User: A phenylalanine on a strand of the target, the cyclophilin-type domain of Arabidopsis chloroplast CYP37, lies against two leucines of this nanobody.

Target: TFSAEAGGDQRKSATVQIVIDGYSAPLTAGNFAKLVTSGAYDGAKLNTVNQAVITEDGSGKVESVSVPLEVMPSGQFEPLYRTPLSVQDGELPVLPLSVYGAVAMAHSENSEEYSSPYQFFFYLYDKRNSGLGGLSFDEGQFSVFGYTIAGKDILGQIKTGDIIKSAKLIEGQDRLSLPVQNNNINEST

Starting nanobody: QVQLVETGGGLVQPGGSLRLSCTASGFTFSDYLMNWVRQAPGKGLEWLSGINSDGSKTYYADSVKGRFTISRDNAKNTLYLQMNSLQPDDTAVYFCAKGDTPGNYYFLRLLAIGYWGQGTQVTVSS

This is the structural model for those sequences.
């Protein structure tokens, strides 16, 4: 479980808490946790786009570490790597994107078979922008690794240029909404 | 004011080809990642392809990879989609779509799209 504080030049800071799932998304969650604990997101700028709040590009902030696209299909015990799911074929992920405040990695600038080693985003789910069954049209296409558990209202107030003042690991979170919920904070991946 | 105007749609037989064009105005075209999206009758939106701001990297949905080619001409503020080997399942309204944020690092497919054109109808039938 992680807490991040964000703010802009003229606004007070606010806190957002997320839980990450190292069992369903071991490589992605592990990489994120390492970046948080090393301070790699402290001072990072945020951009707000139509359906997401995304961090700035991490060029120069992280080593070039390849992190494969990682999505666990429902009913499976291991994630698929470098392969998105086909929702049209009934492949649904264990960790759905179609939840307000879902946390996922953007794709690498070099290949959609890999996630960015740095850029993560909060998904601003809105059923008006979703397809049949309320699913995002991009369901299964991103490495989801966590969810916002506190401060969801803050996500909608973030403006381009706001920064993450600090990101810190917090233990003791225990609420997940998915069948494969992880009630332990496990930073081993 | 952002304007995106698609042209080049029409009726084509299976196996045929079409080239779509999208003329952009009201923003600095060369700063933005651009996309093609389609909507078949009675279906949801389907992201097809994206191209980064200088055209050096292109991205394709599996459903069109190998058949469609995205390109752009920043001097003419124009986005293109070359569509080959068209099949009846490609029948749809095709939209040109502008990315919401400048830069080449937001590969968020439909999530980062902020503006759409009016679309152009493509019909593939015998």
């Amino acid at each position: 479980t992680f807490s991040a504080e964000a703010g802009g030049d003229q606004r007070k800071s606010a806190t957002v808490q997320i839980v990450i799932d190292g069992y369903s998304a071991p490589l992605t969650a592990g990489n994120f946790a390492k970046l948080v604990t090393s301070g790699a997101y402290d001072g990072a700028k945020l951009n707000t786009v139509n359906q997401a709040v995304i961090t700035e590009d991490g060029s120069g902030k992280v080593e070039s570490v390849s992190v494969p696209l990682e999505v666990m299909p429902s009913g499976q015990f291991e994630p698929l790597y470098r392969t998105p799911l086909s929702v049209q074929d009934g492949e649904l992920p264990v960790l759905p994107l179609s939840v307000y405040g879902a946390v996922a990695m953007a794709h690498s600038e070099n290949s959609e078979e890999y996630s960015s080693p740095y850029q993560f985003f909060f998904y601003l789910y809105d059923k008006r922008n979703s397809g049949l069954g309320g699913l995002s049209f991009d369901e299964g296409q991103f490495s989801v690794f966590g969810y916002t558990i506190a401060g969801k209202d803050i996500l909608g107030q973030i403006k381009t240029g706001d920064i993450i003042k600090s990101a810190k690991l917090i233990e003791g979170q225990d609420r997940l909404s998915l069948p494969v919920q992880n009630n332990n904070i496990n930073e081993s991946t | 004011q952002v304007q995106l105007v698609e042209t080049g749609g029409g009726l084509v037989q299976p196996g045929g080809s079409l080239r779509l064009s999208c003329t952009a105005s009201g923003f600095t075209f060369s700063d933005y990642l651009m996309n093609w999206v389609r909507q078949a009758p009675g279906k949801g939106l389907e992201w097809l392809s994206g191209i980064n701001s200088d055209g050096s990297k292109t991205y394709y949905a599996d459903s069109v990879k190998g058949r469609f080619t995205i390109s752009r001409d920043n001097a003419k503020n124009t986005l293109y989609l070359q569509m080959n080997s068209l099949q009846p399942d490609d029948t749809a309204v095709y939209f040109c779509a502008k990315g919401d944020t400048p830069g080449n690092y937001y590969f968020l497919r439909l999530l980062a799209i902020g503006y759409w054109g009016q679309g152009t109808q493509v019909t593939v039938s015998s």

What surrounds it?

Advisor: That is target F121, which forms a hydrophobic patch with I54, Y123 and F142. The binder's CDR3 covers it and reaches polar loops nearby. Numbering is sequential along each chain, not by an antibody scheme. All structures and outcomes here are predicted, not measured.

User: Binder F107, in CDR3, rests against target H107. What does F107I do?

Advisor: Predicted binding is unchanged, so the starting design remains the template, the best so far. Isoleucine touches target I54, A106, H107 and E109 and hydrogen-bonds backbone to backbone with H107. The aromatic ring appears dispensable.

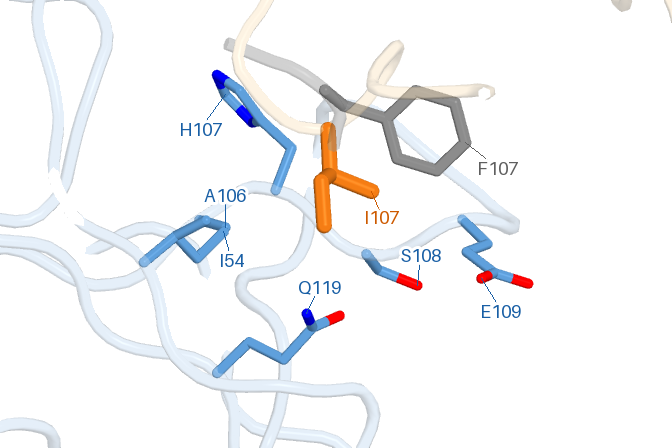
F107I near target I54, A106, H107 and E109, with the old side chain gray, the new orange and target residues blue. Only one of the repeated predictions is pictured each time, with dashes for its possible hydrogen bonds; some don't hold up in repeat predictions, and the text doesn't count them.

User: And L33Q, F107G and L110T together? Binder L33, in CDR1, has no stable contact, F107 touches target H107, and L110 meets target F137 and D138.

Advisor: This variant outperforms in silico and becomes the template. Binder G107 bonds to target H107 through their backbones, T110 hydrogen-bonds to target Q51 and D138, and Q33 stays unengaged. Threonine may suit the aspartate better than leucine does, but no substitution can take sole credit.

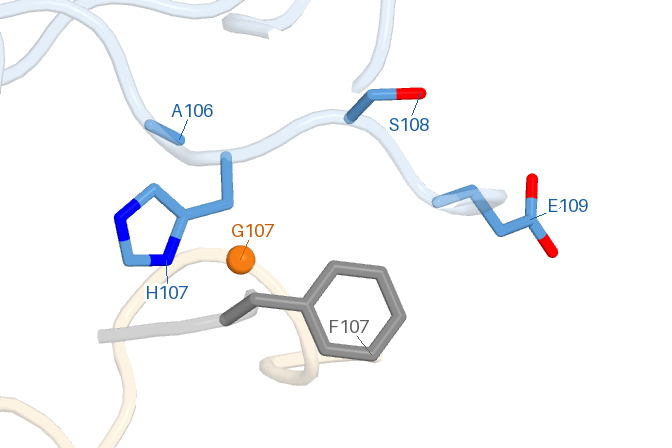
F107G beside target A106, H107, S108 and E109.

User: What about T110G, removing the side chain that bonds to target D138?

Advisor: The prediction holds level, and threonine stays. Glycine only grazes target Q51, L135 and D138. New framework contacts from binder L45 and W47 may compensate.

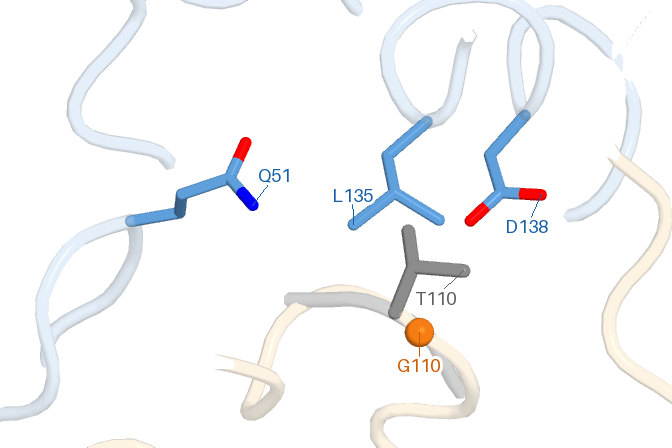
T110G with target Q51, L135 and D138.

User: Binder L108 sits on target I54 and F121. How does L108V fare?

Advisor: There is no predicted gain or loss, so leucine is kept. Valine reaches the same pair, suggesting that either aliphatic side chain covers this patch adequately.

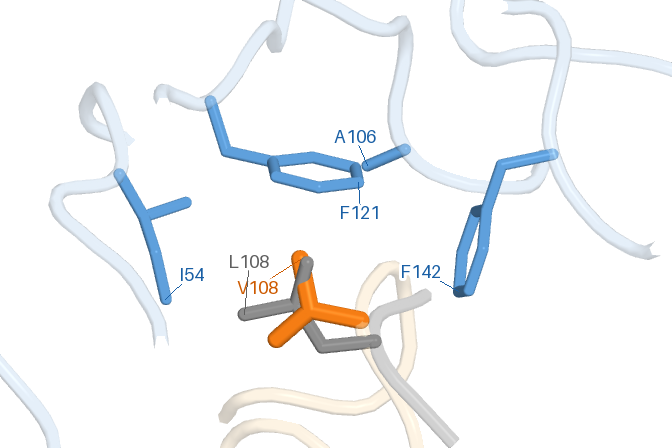
L108V among target I54, A106, F121 and F142.

User: Suppose P102T, Y105F and T110G are combined. Binder P102 lacks a lasting contact, Y105 lies on target V49 and I54, and T110 bonds to target Q51 and D138.

Advisor: Predicted binding is about the same, and none is carried forward. Binder F105 touches target N47 and I54, G110 uses its backbone to bond to target Q51 and D138, and T102 finds no partner. Opposing effects could be cancelling.

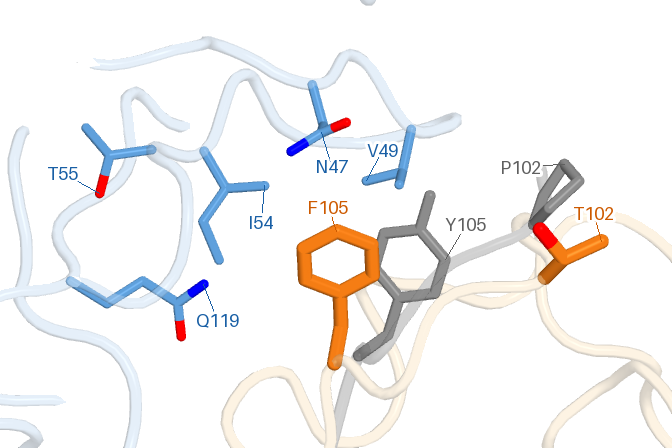
Y105F and P102T with target N47, V49 and I54.

User: What if T110H puts a ring where threonine bonds to target Q51 and D138?

Advisor: The variant is expected to be a weaker binder and is dropped. Histidine still bonds to target D138, but the backbone bond to Q51 disappears. Its bulk may shift the loop.

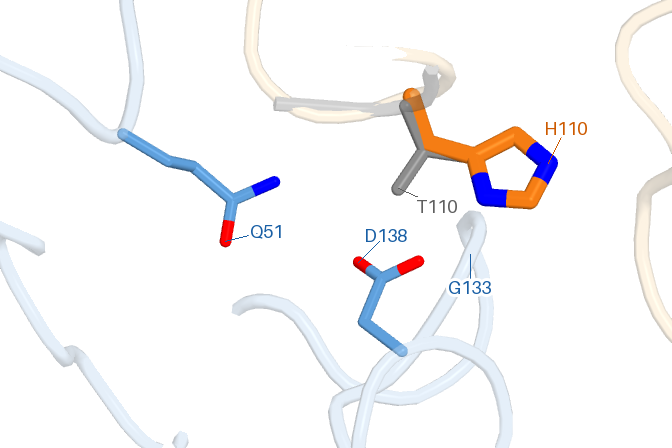
T110H near target Q51, G133 and D138.

User: How about Q33F, N104D and T110L? Binder Q33 is unengaged, N104 brushes target D57 and E109, and T110 holds target Q51 and D138.

Advisor: They leave predicted binding, and the template, unchanged. Neither F33 nor D104 engages the target consistently. Binder L110 keeps the backbone bond to target Q51 and leans on D138. Binder I113 gains a bond to target N50 while R109 loses its salt bridge to target E112, possibly an even trade.

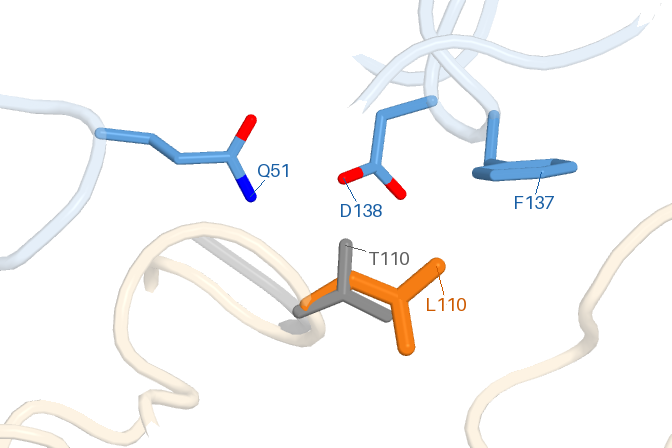
T110L with target Q51, F137 and D138.

User: Binder G107 meets target H107 through the backbone alone. What comes of G107I?

Advisor: It ties in silico, so glycine remains. Isoleucine contacts target A106 and H107 without the backbone bond. As with F107I, hydrophobic packing here seems to offer little net advantage.

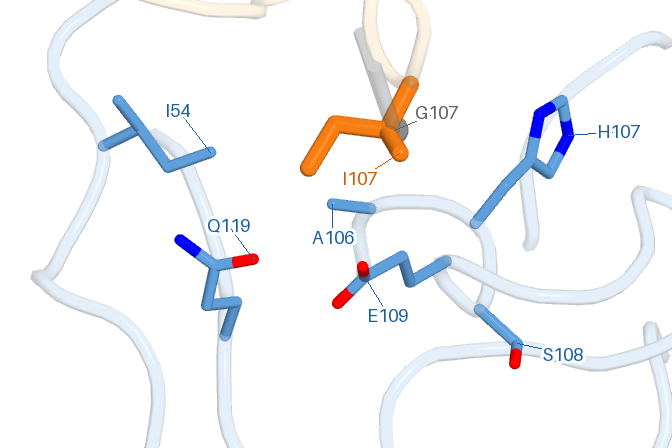
G107I near target I54, A106, H107 and Q119.

User: Binder G99, at the start of CDR3, makes no persistent target contact. What does G99N give?

Advisor: A predicted gain, and a new template. Asparagine has no stable target contact either, but the backbones of binder T110 and I113 gain bonds to target D138 and N50, respectively. Replacing flexible glycine may help set the loop's shape.

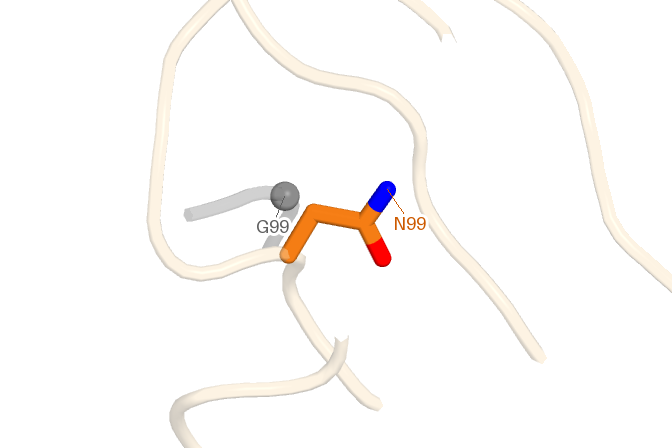
G99N, with no target residue close enough to draw.

User: Binder T110 now bonds to target D138 through both side chain and backbone. What about T110L alone?

Advisor: Predicted binding is probably reduced, and threonine is retained. Leucine lies against target F137 and D138 and keeps the backbone bond, but lacks the hydroxyl, which may matter in this loop arrangement.

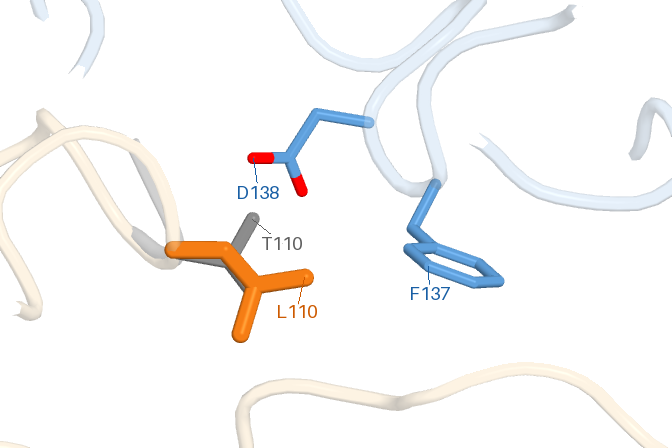
T110L beside target F137 and D138.

User: The backbone of binder I113 bonds to target N50. What happens with I113Y?

Advisor: The predicted loss is large, and the variant is discarded. No reliable bound arrangement emerges, so contacts cannot explain it. Perhaps the larger ring disrupts the base of CDR3.

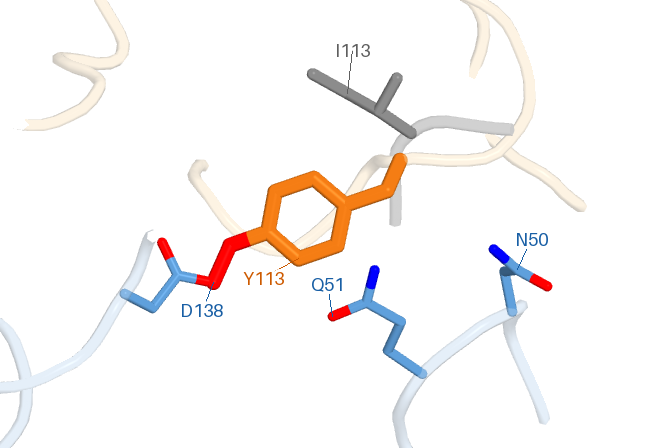
I113Y with target N50, Q51 and D138.

User: Binder Y105 now touches target N47, V49 and I54. How does Y105F do by itself?

Advisor: Predicted binding is improved, and F105 joins the template. It touches the same residues, so this largely nonpolar surface may prefer a ring without a hydroxyl. A like-charge approach between binder D62 and target E112 also disappears. The earlier variant containing Y105F had other substitutions and lacked N99, which may account for its tie.

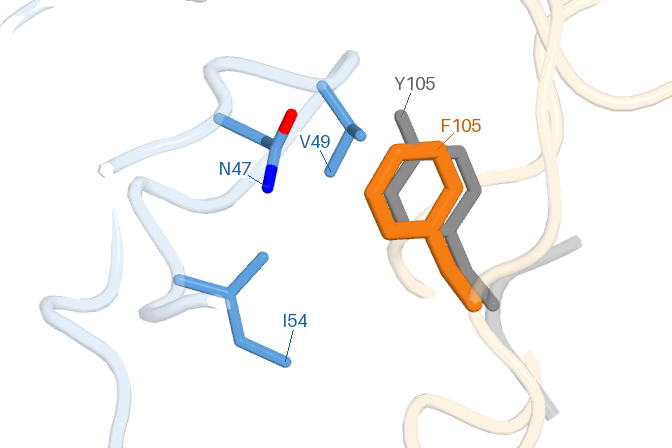
Y105F against target N47, V49 and I54.

User: On this template, with binder T110 still doubly bonded to target D138, what does T110L do?

Advisor: It underperforms in silico and is set aside. Leucine again trades the side-chain bond for contact with target F137, and binder D100 loses its bond to target N50. A small polar residue seems better suited here.

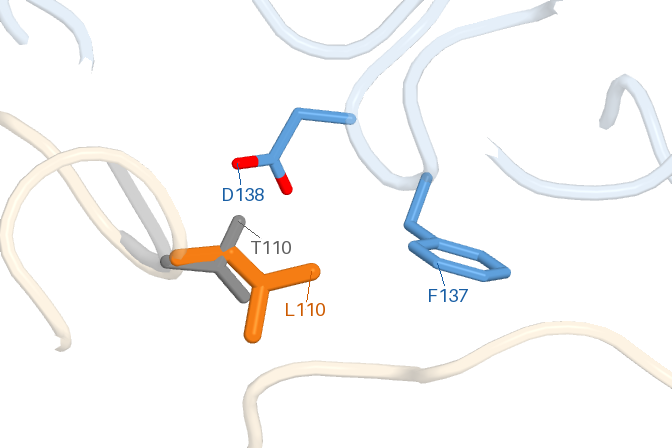
T110L next to target F137 and D138.

User: And G107Q, where glycine pairs with the backbone of target H107?

Advisor: Weaker binding is expected, so glycine stays. Glutamine preserves that pairing, touches target I54 and A106, and bonds to Q119, while binder Y106 and R109 lose packing against target S108 and D138, respectively. Since isoleucine is tolerated, burying a polar amide may be the cost, rather than size alone.

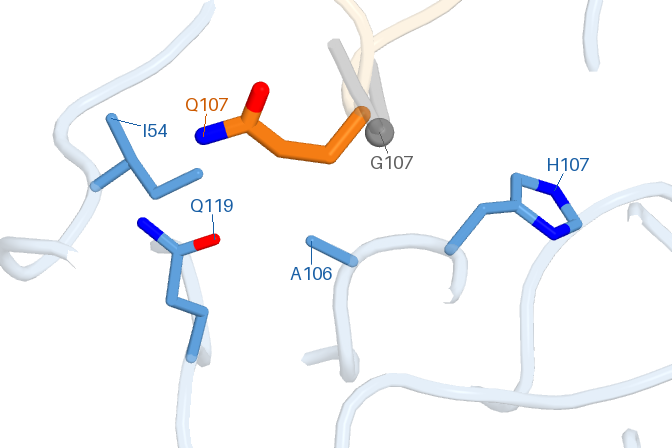
G107Q among target I54, A106, H107 and Q119.

User: Which design is best overall?

Advisor: It carries L33Q, G99N, Y105F, F107G and L110T, and is expected to be a much stronger binder than the start.

Final nanobody: QVQLVETGGGLVQPGGSLRLSCTASGFTFSDYQMNWVRQAPGKGLEWLSGINSDGSKTYYADSVKGRFTISRDNAKNTLYLQMNSLQPDDTAVYFCAKNDTPGNFYGLRTLAIGYWGQGTQVTVSS

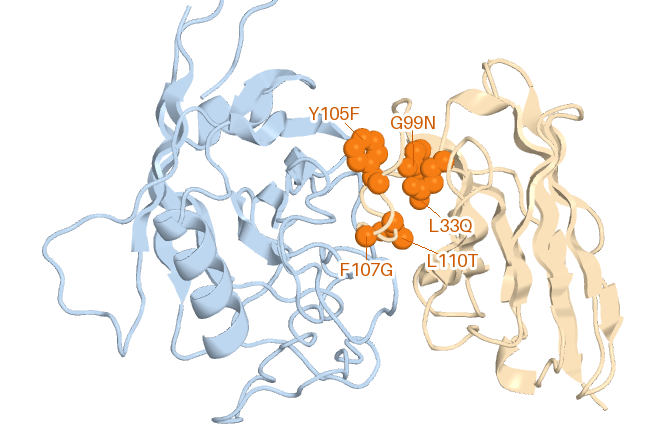
The final complex, with the target pale blue, the binder pale orange and substituted side chains as orange spheres.

User: What does this target want from a binder?

Advisor: The predictions favor a CDR3 with a hydrophobic center: F105 on target V49 and I54, leucine or valine at 108 on target I54 and F121, and L111 on target F121, Y123 and F142. Around it, binder R109 pairs with target E112 and D138, and CDR2's K57 with target E109, though no variant tests positions 57, 109 or 111.

They also favor threonine at binder 110 beside target D138, glycine or isoleucine at 107, and asparagine at 99, apparently as loop support. The binder residues to avoid are histidine or leucine at 110, glutamine at 107 and, above all, tyrosine at 113.